Fitting a helical minibinder to a CFEM domain-containing protein

A binder at this site had to cover a greasy patch of leucine, isoleucine and phenylalanine while also accommodating the charged and polar groups around it. The target was an extracellular membrane CFEM domain-containing protein, and the binder was an 81-residue minibinder. All structures and binding effects described here were computed, and none was measured.

Target sequence: MKYSFIVAATGFALSLAAELQPWKSGPGGTEEECKKLSLQKARECFDSHEARPATEPKLPWQDGEWKANPRQFKLCNDTHSNPNFKFRPILEQFCGTEIYCNLFDQDKTRVDGLFKSTKHCLDSHEAAP

Starting binder sequence: SDLFTEKEKKKVLKKIKKARKNKDLEKLDEIQDDLVKEAWKTRKKLKKDPDDEEILDALQNIFEAEIEANKVHDEVQAELQ

Predicted structure:
């Protein structure tokens, strides 16, 4: 009579891609810590973390209300269309959320890495009024 | 005035040119950070007086300097790789 023992295979075979750090929510979390750094280091800080989770509070939608002023409107258009303009979130406050979020798909090098895509950015905001 | 005038823009452009000559990415990072801080201060003033042409001129000067600093930073970074 033969007894067979089935030994459970213990697999530690991990397929490791580059590991991202988990996002820390709330005060003192990833957003605050990355924003404190210089512009270039803030980008690297955000890029090294997992995406901002959907459980984070929605950010307010900004219409870019300065659009009513012709000079502010022109200044926004001239700056956001320039490929060397790379300032966020001041771009959001100046030009509005739609223009800011669209840059994440159009040219990631011009944004701070806070969002991984235009969709991620838009989904992280309250709906447009 | 404490606004970022054309005179202040010219001073920063000279610093950018010097940092480019020295291929000094750390100095370019400092210039970028200082311009971002200045933009935030100027934007805060603009919210209180959205039609003030001198504040708008200052913001434009800051953005033009930021554009040049970013361009030069990317060019130097590419040269060093």
């Amino acid at each position: 009579m033969k007894y067979s023992f089935i030994v459970a295979a213990t697999g530690f075979a991990l397929s490791l891609a580059a590991e991202l750090q988990p996002w820390k929510s709330g005060p003192g979390g990833t957003e605050e810590e990355c924003k404190k750094l210089s512009l270039q280091k803030a980008r690297e800080c955000f890029d090294s973390h997992e995406a901002r989770p959907a459980t984070e509070p929605k950010l307010p939608w900004q219409d870019g209300e300065w659009k009513a002023n012709p000079r502010q409107f022109k200044l926004c258009n001239d700056t956001h269309s320039n490929p060397n303009f790379k300032f966020r979130p001041i771009l959001e406050q100046f030009c509005g959320t739609e223009i800011y979020c669209n840059l994440f798909d159009q040219d990631k090098t011009r944004v701070d890495g806070l969002f991984k895509s235009t969709k991620h950015c838009l989904d992280s905001h309250e709906a447009a009024p | 005035s404490d606004l970022f005038t054309e005179k202040e823009k010219k001073k920063v452009l000279k610093k950018i040119k010097k940092a480019r000559k020295n291929k000094d990415l750390e100095k370019l990072d400092e210039i970028q950070d200082d311009l971002v801080k200045e933009a935030w201060k100027t934007r805060k003033k603009l919210k209180k007086d959205p039609d003030d042409e001198e504040i708008l001129d200052a913001l434009q000067n800051i953005f033009e300097a930021e554009i040049e600093a970013n361009k030069v930073h990317d060019e130097v970074q590419a040269e060093l790789q």

In the starting model, the binder's second and third helices faced the target. Binder Leu59 and Phe63 lay against target Leu75 and Phe94, with Phe63 also reaching Thr79 and Phe85. Binder Glu53 and Asp57 formed salt bridges with target Arg71, and binder Asp74 paired with target Lys86. Each mutant carried three replacements in the binder and was compared with the running best, initially this starting design.

The mutant combining Asp29Asn, Glu66Val and Asn70Tyr was predicted to be deleterious. Val66 settled against target Phe85 and Tyr70 spread over target Leu39, Asn84, Phe85 and Lys86, but the hydrogen bond from Asn70 to the target's Asn84 backbone disappeared. Asn29 also drew away from target Gln40. The added packing may not have repaid those losses.

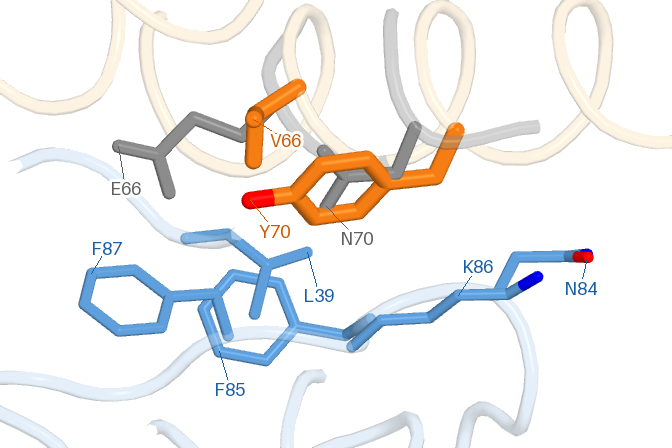
Asn70Tyr and Glu66Val near target Leu39, Asn84, Phe85 and Lys86, with old side chains gray, new ones orange and target residues blue. These views use one predicted model apiece and draw its polar contacts as dashes; the text goes by what most predictions agree on, which may be fewer bonds.

Leu59Gly, Phe63Tyr and Glu66Asp together were predicted to be strongly deleterious, leaving no reliable binding pose. Glycine removed the side chain that had covered target Leu75 and Phe94, and it tends to destabilize helices. Tyrosine added a hydroxyl to a ring in largely nonpolar surroundings. Either could have undermined the central packing.

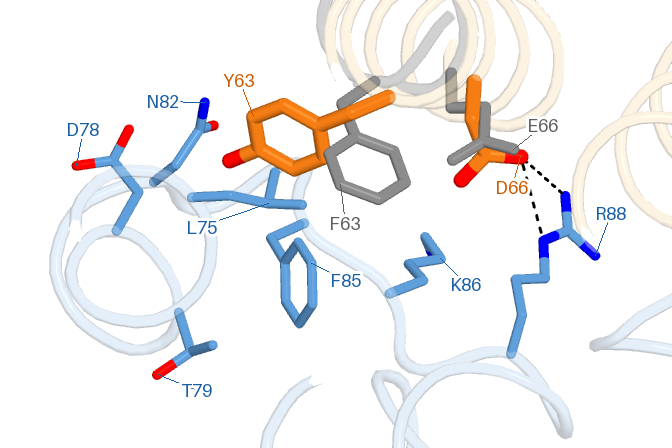
Phe63Tyr and Glu66Asp beside target Leu75, Thr79, Phe85 and Lys86.

Next came Leu56Ile, Glu66Met and His73Tyr, a set predicted to be beneficial. Glu66 had only grazed the target, whereas Met66 rested on target Phe85, plausibly a better neighbor for a flexible nonpolar chain than for a carboxylate. Ile56 kept leucine's contacts with target Arg71 and Gln72, and Tyr73 only brushed target Gln40 in this model. All three were carried forward as the new running best.

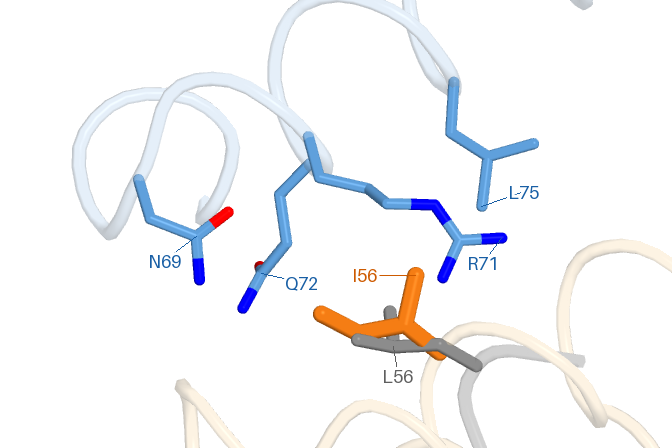
Leu56Ile beside target Arg71 and Gln72.

Adding Asp29Glu, Trp40Asp and Ile55Leu was predicted to be beneficial. Glu29, on the second helix, kept aspartate's hydrogen bond to target Ser38 and gained a salt bridge with target Lys41, presumably through its longer reach. Asp40 gave up most of tryptophan's packing on target Pro89, Ile90 and Gln93, while position 55 made no lasting contact either way. The salt bridge may have helped, though it was not tested alone. This mutant became the running best.

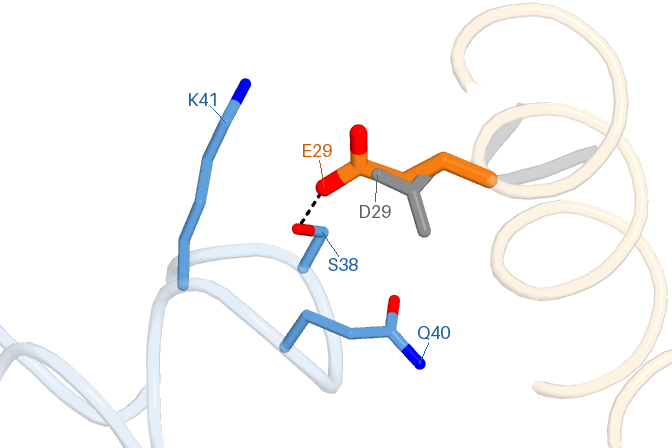
Asp29Glu with target Ser38, Gln40 and Lys41.

The combination of Glu29Asp, Gln32Lys and Tyr73Met was predicted to be highly deleterious. All three positions lost their hold on the target's stretch from Ser38 to Lys41, including a hydrogen bond between binder Gln32 and target Gln40. Aspartate had served at position 29 earlier, so shortening alone seemed an incomplete explanation. A new positive charge near target Lys41 may have contributed.

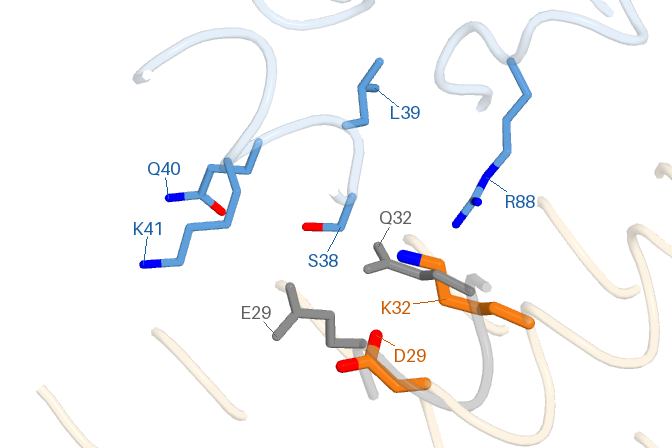
Glu29Asp and Gln32Lys near target Ser38, Leu39, Gln40 and Lys41.

Glu29Leu, Asp57Phe and Met66Gln were likewise predicted to be strongly deleterious, and no dependable pose emerged. The replacements removed acids that had paired with target Lys41 and Arg71, and put a polar amide where methionine had met target Phe85. Each plausibly made a poorer chemical match.

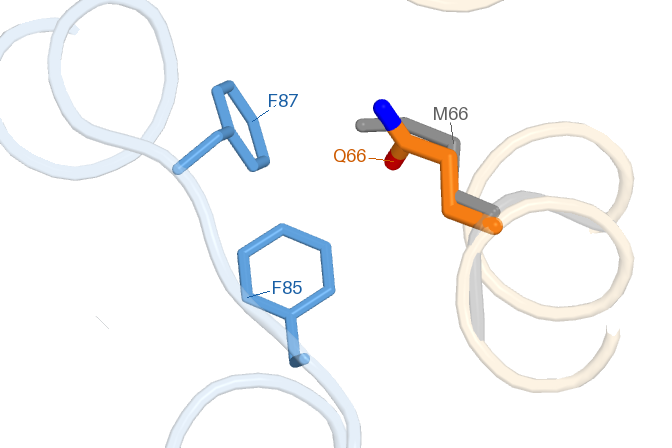
Met66Gln, laid onto the earlier design's pose, near target Phe85 and Phe87.

A mutant with Glu29Phe, Leu46Val and Asp57Ser was predicted to be deleterious. Phe29 lay across target Ser38, Gln40 and Lys41 but could not reproduce glutamate's hydrogen bond or salt bridge. The shorter Val46 lost touch with target Gln72, and Ser57 held target Arg71 through a hydrogen bond instead of a charge pair. Weaker electrostatic attraction was one likely cost.

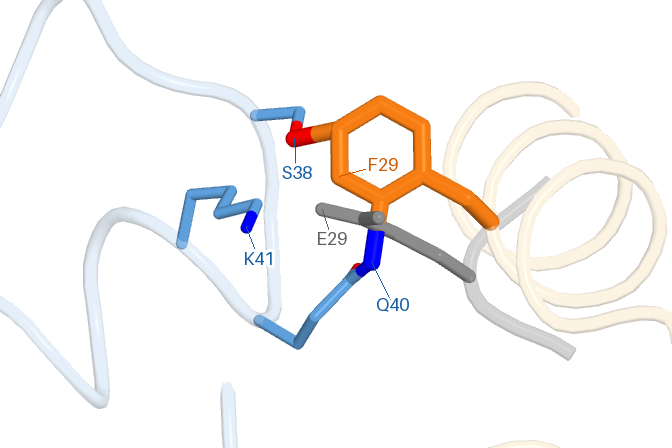
Glu29Phe against target Ser38, Gln40 and Lys41.

For Glu29Asp, Asp33Pro and Ala39Arg, the effect was predicted to be severely deleterious, with no trustworthy pose. Asp33 had rested on target Ser38 from within the second helix, where proline would break the backbone hydrogen bonding. Arginine also put a large charged group where alanine had skimmed target Ile90.

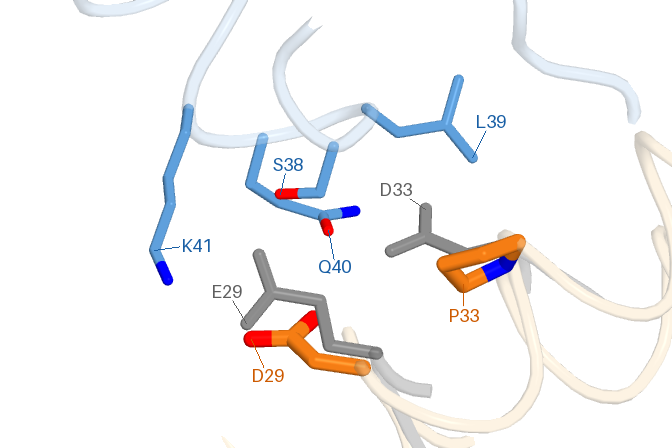
Glu29Asp and Asp33Pro, laid onto the earlier design's pose, near target Ser38 and Lys41.

Arg43Ala, Ile56Gln and Phe63Ile were predicted to be very deleterious, and the binder could not be placed with confidence. Arg43 had formed a salt bridge with target Glu65, hydrogen-bonded to Gln93 and leaned on Ile90, a combination alanine could not supply. Isoleucine probably filled the hydrophobic patch less well than the Phe63 ring, while Gln56 made a packing position polar.

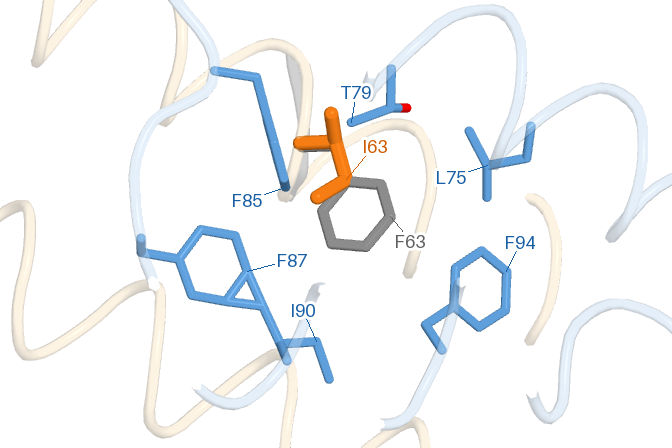
Phe63Ile, laid onto the earlier design's pose, among target Leu75, Thr79, Phe85, Ile90 and Phe94.

Asp51Gly, Gln60Glu and Tyr73Leu were predicted to be neutral. Glu60 turned a hydrogen bond with target Arg71 into a salt bridge and stayed against target Leu75. In the binder's loop, Gly51 lost the bond to target Asn69 but took over Pro50's backbone bond to target Gln72. Leu73 let go of target Gln40. Gains and losses may have cancelled, and the running best was retained.

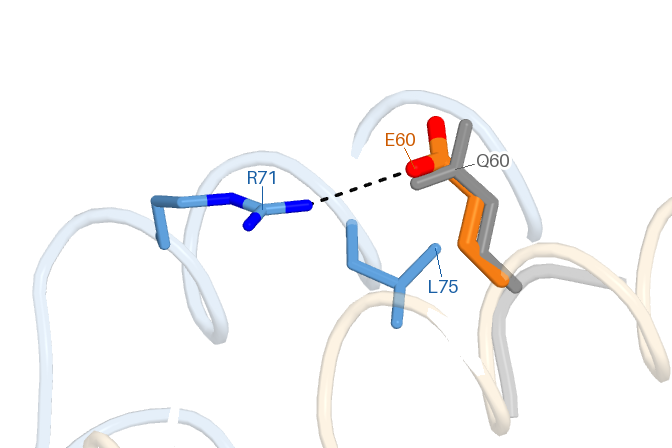
Gln60Glu beside target Arg71 and Leu75.

With Leu59Met, Met66Arg and Tyr73Glu, the result was predicted to be strongly deleterious. Met59 preserved the contacts with target Leu75 and Phe94, and Glu73 left target Gln40. Arg66 abandoned target Phe85, bonded to the backbone of target Lys86 and came close to target Arg88. Repulsion between the arginines may explain why the binder shifted, separating its Glu29 from target Lys41 and its Phe63 from target Ile90.

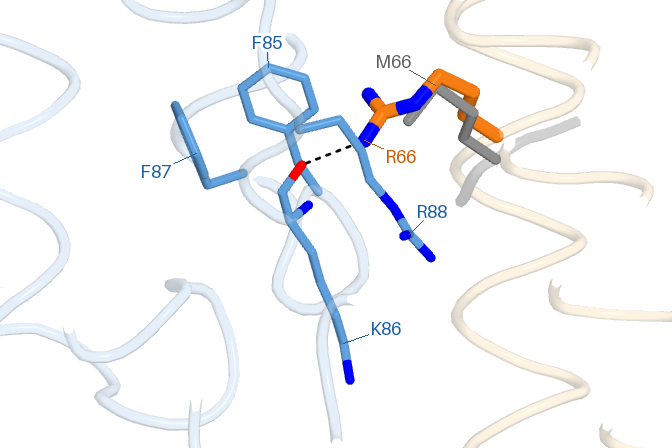
Met66Arg near target Phe85, Lys86 and Arg88.

The replacements Gln60Ile, Asn70Ile and Tyr73Leu were predicted to be highly deleterious. The isoleucines made nonpolar contacts but forfeited hydrogen bonds to target Arg71 and the target's Asn84 backbone. Binder Phe63 also moved off target Thr79, Ile90 and Phe94 and onto Phe87. Since Leu73 had appeared in a neutral mutant, the isoleucines were the likelier cause.

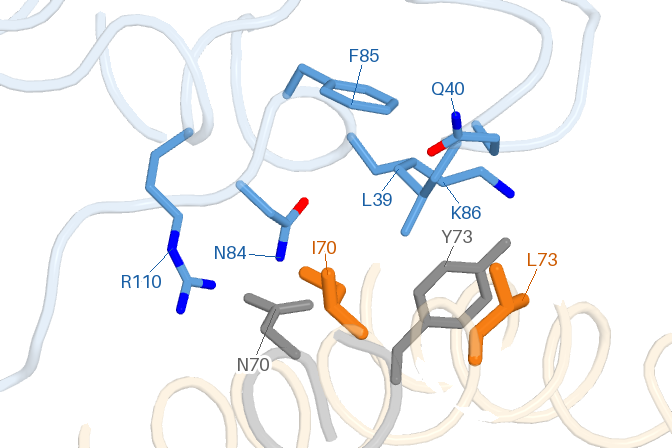
Asn70Ile and Tyr73Leu near target Leu39, Gln40, Asn84 and Lys86.

Pro50Val, Lys71Arg and Tyr73Phe together were predicted to be neutral. Val50 kept the contact with target Ala68 and the backbone bond to target Gln72, the binder's new arginine still lay on target Asn84, and Phe73 met target Gln40. Tyrosine's hydroxyl thus appeared dispensable. None of these replacements was kept.

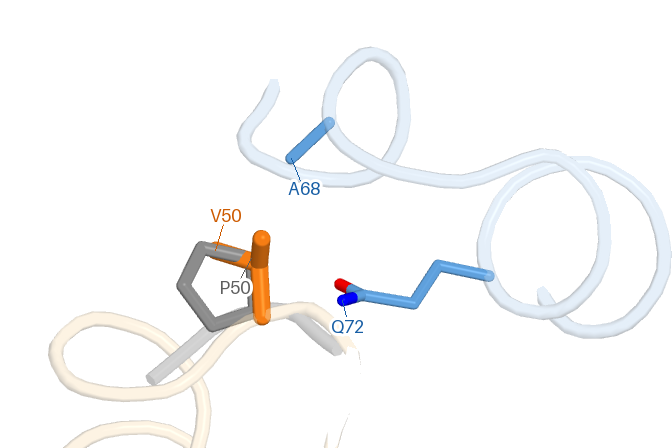
Pro50Val beside target Ala68 and Gln72.

Arg43Phe, Ile56Thr and Ile67Leu were predicted to be severely deleterious, yielding no credible pose. Phenylalanine offered bulk but none of arginine's polar bonds to target Glu65 and Gln93. Threonine reduced the nonpolar surface at position 56, and leucine altered the shape that had fitted target Asn82, Asn84 and Phe85.

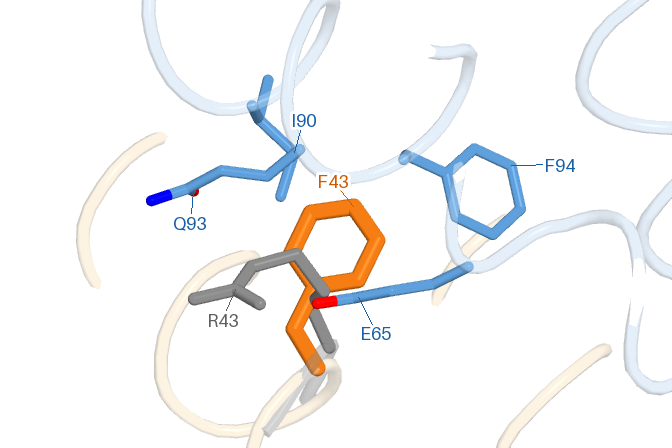
Arg43Phe, laid onto the earlier design's pose, near target Glu65, Ile90, Gln93 and Phe94.

A mutant carrying Pro50Gln, Glu53Ser and Ile56Val was predicted to be strongly deleterious. Gln50 made backbone bonds to target Asn69 and Gln72 but left Ala68. Ser53 lost the salt bridge with target Arg71, and the smaller Val56 no longer reached target Gln72. Binder Phe63 slipped off target Ile90 too, suggesting that the loosening spread along the helix.

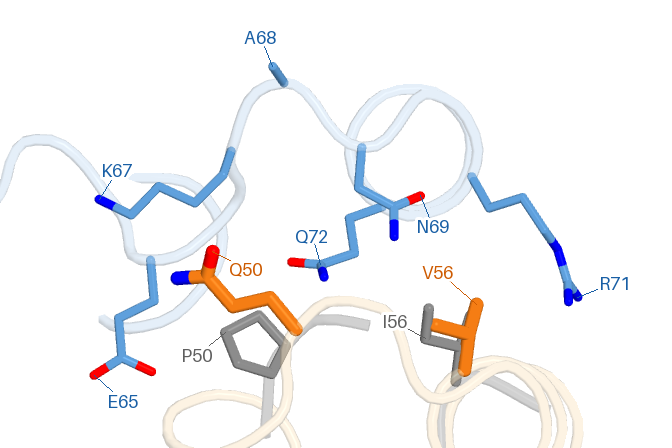
Pro50Gln and Ile56Val near target Ala68, Asn69, Arg71 and Gln72.

Arg43His, Pro50His and Ile56Thr were also predicted to be highly deleterious. His43 occupied arginine's place without its bonds to target Glu65 and Gln93, and His50 lost contact with target Ala68. Thr56 gained a hydrogen bond to target Gln72, and binder Asp33 paired with target Arg88. Those gains apparently fell short, as packing was also lost at binder Leu46, Phe63 and Ile67.

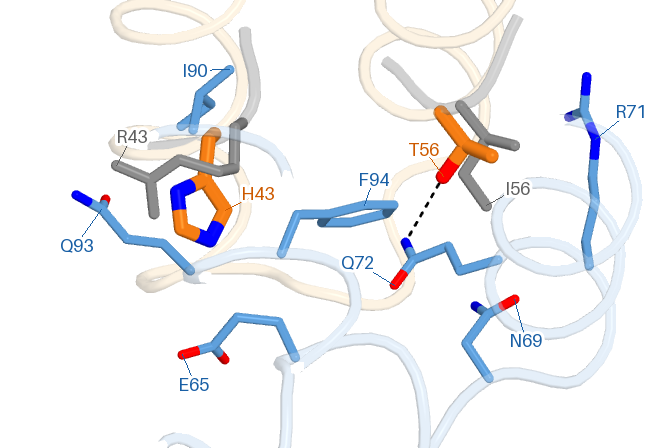
Arg43His and Ile56Thr near target Glu65, Arg71, Gln72 and Gln93.

Glu29Trp, Ala39Ile and Lys47Leu were predicted to be strongly deleterious. Trp29 rested on target Ser38 and Leu47 on target Glu65, but the salt bridges to target Lys41 and Glu65 were gone. Ile39 picked up target Leu91, while binder Phe63 and Ile67 lost some packing. Hydrophobic contact again seemed a poor substitute for paired charges.

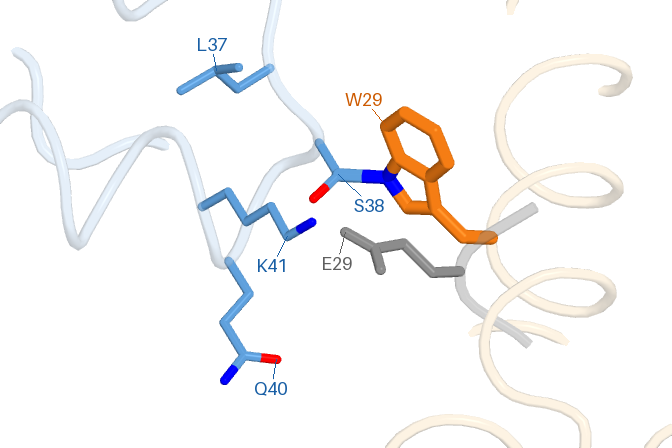
Glu29Trp near target Ser38, Gln40 and Lys41.

The overall best carried Asp29Glu, Trp40Asp, Ile55Leu, Leu56Ile, Glu66Met and His73Tyr. It was predicted to bind far better than the starting design, with a confidently modelled interface.

Final binder sequence: SDLFTEKEKKKVLKKIKKARKNKDLEKLEEIQDDLVKEADKTRKKLKKDPDDEELIDALQNIFEAMIEANKVYDEVQAELQ

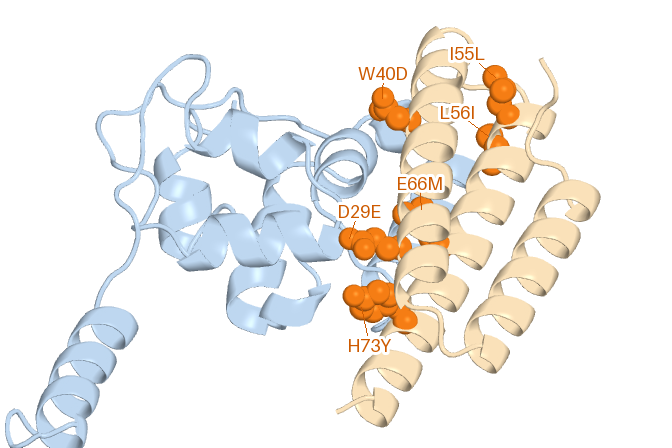
The final complex, with the target pale blue, the binder pale orange and side chains that differ from the start as orange spheres.

Because replacements came in groups, the lessons for single positions remained inferences. The predictions favored a nonpolar center, with binder Phe63, Leu59, Met66 and Ile67 covering target Leu75, Phe85, Ile90 and Phe94, and isoleucine or leucine at position 56 against target Arg71 and Gln72.

Around that center they favored matched polar partners: binder Glu29 for target Ser38 and Lys41, Arg43 and Lys47 for target Glu65, and acids at 53 and 57 with glutamine or glutamate at 60 for target Arg71. Binder Asn70 suited the target's Asn84 backbone, and Asp74, never varied, paired with target Lys86. Binder positions 50, 51, 71 and 73 tolerated some variation, and tryptophan was not required at 40. The predictions argued against trading these polar partners for hydrophobic bulk, shrinking the central side chains, putting proline or glycine within the contact helices, and placing a positive charge at binder position 66 near target Arg88.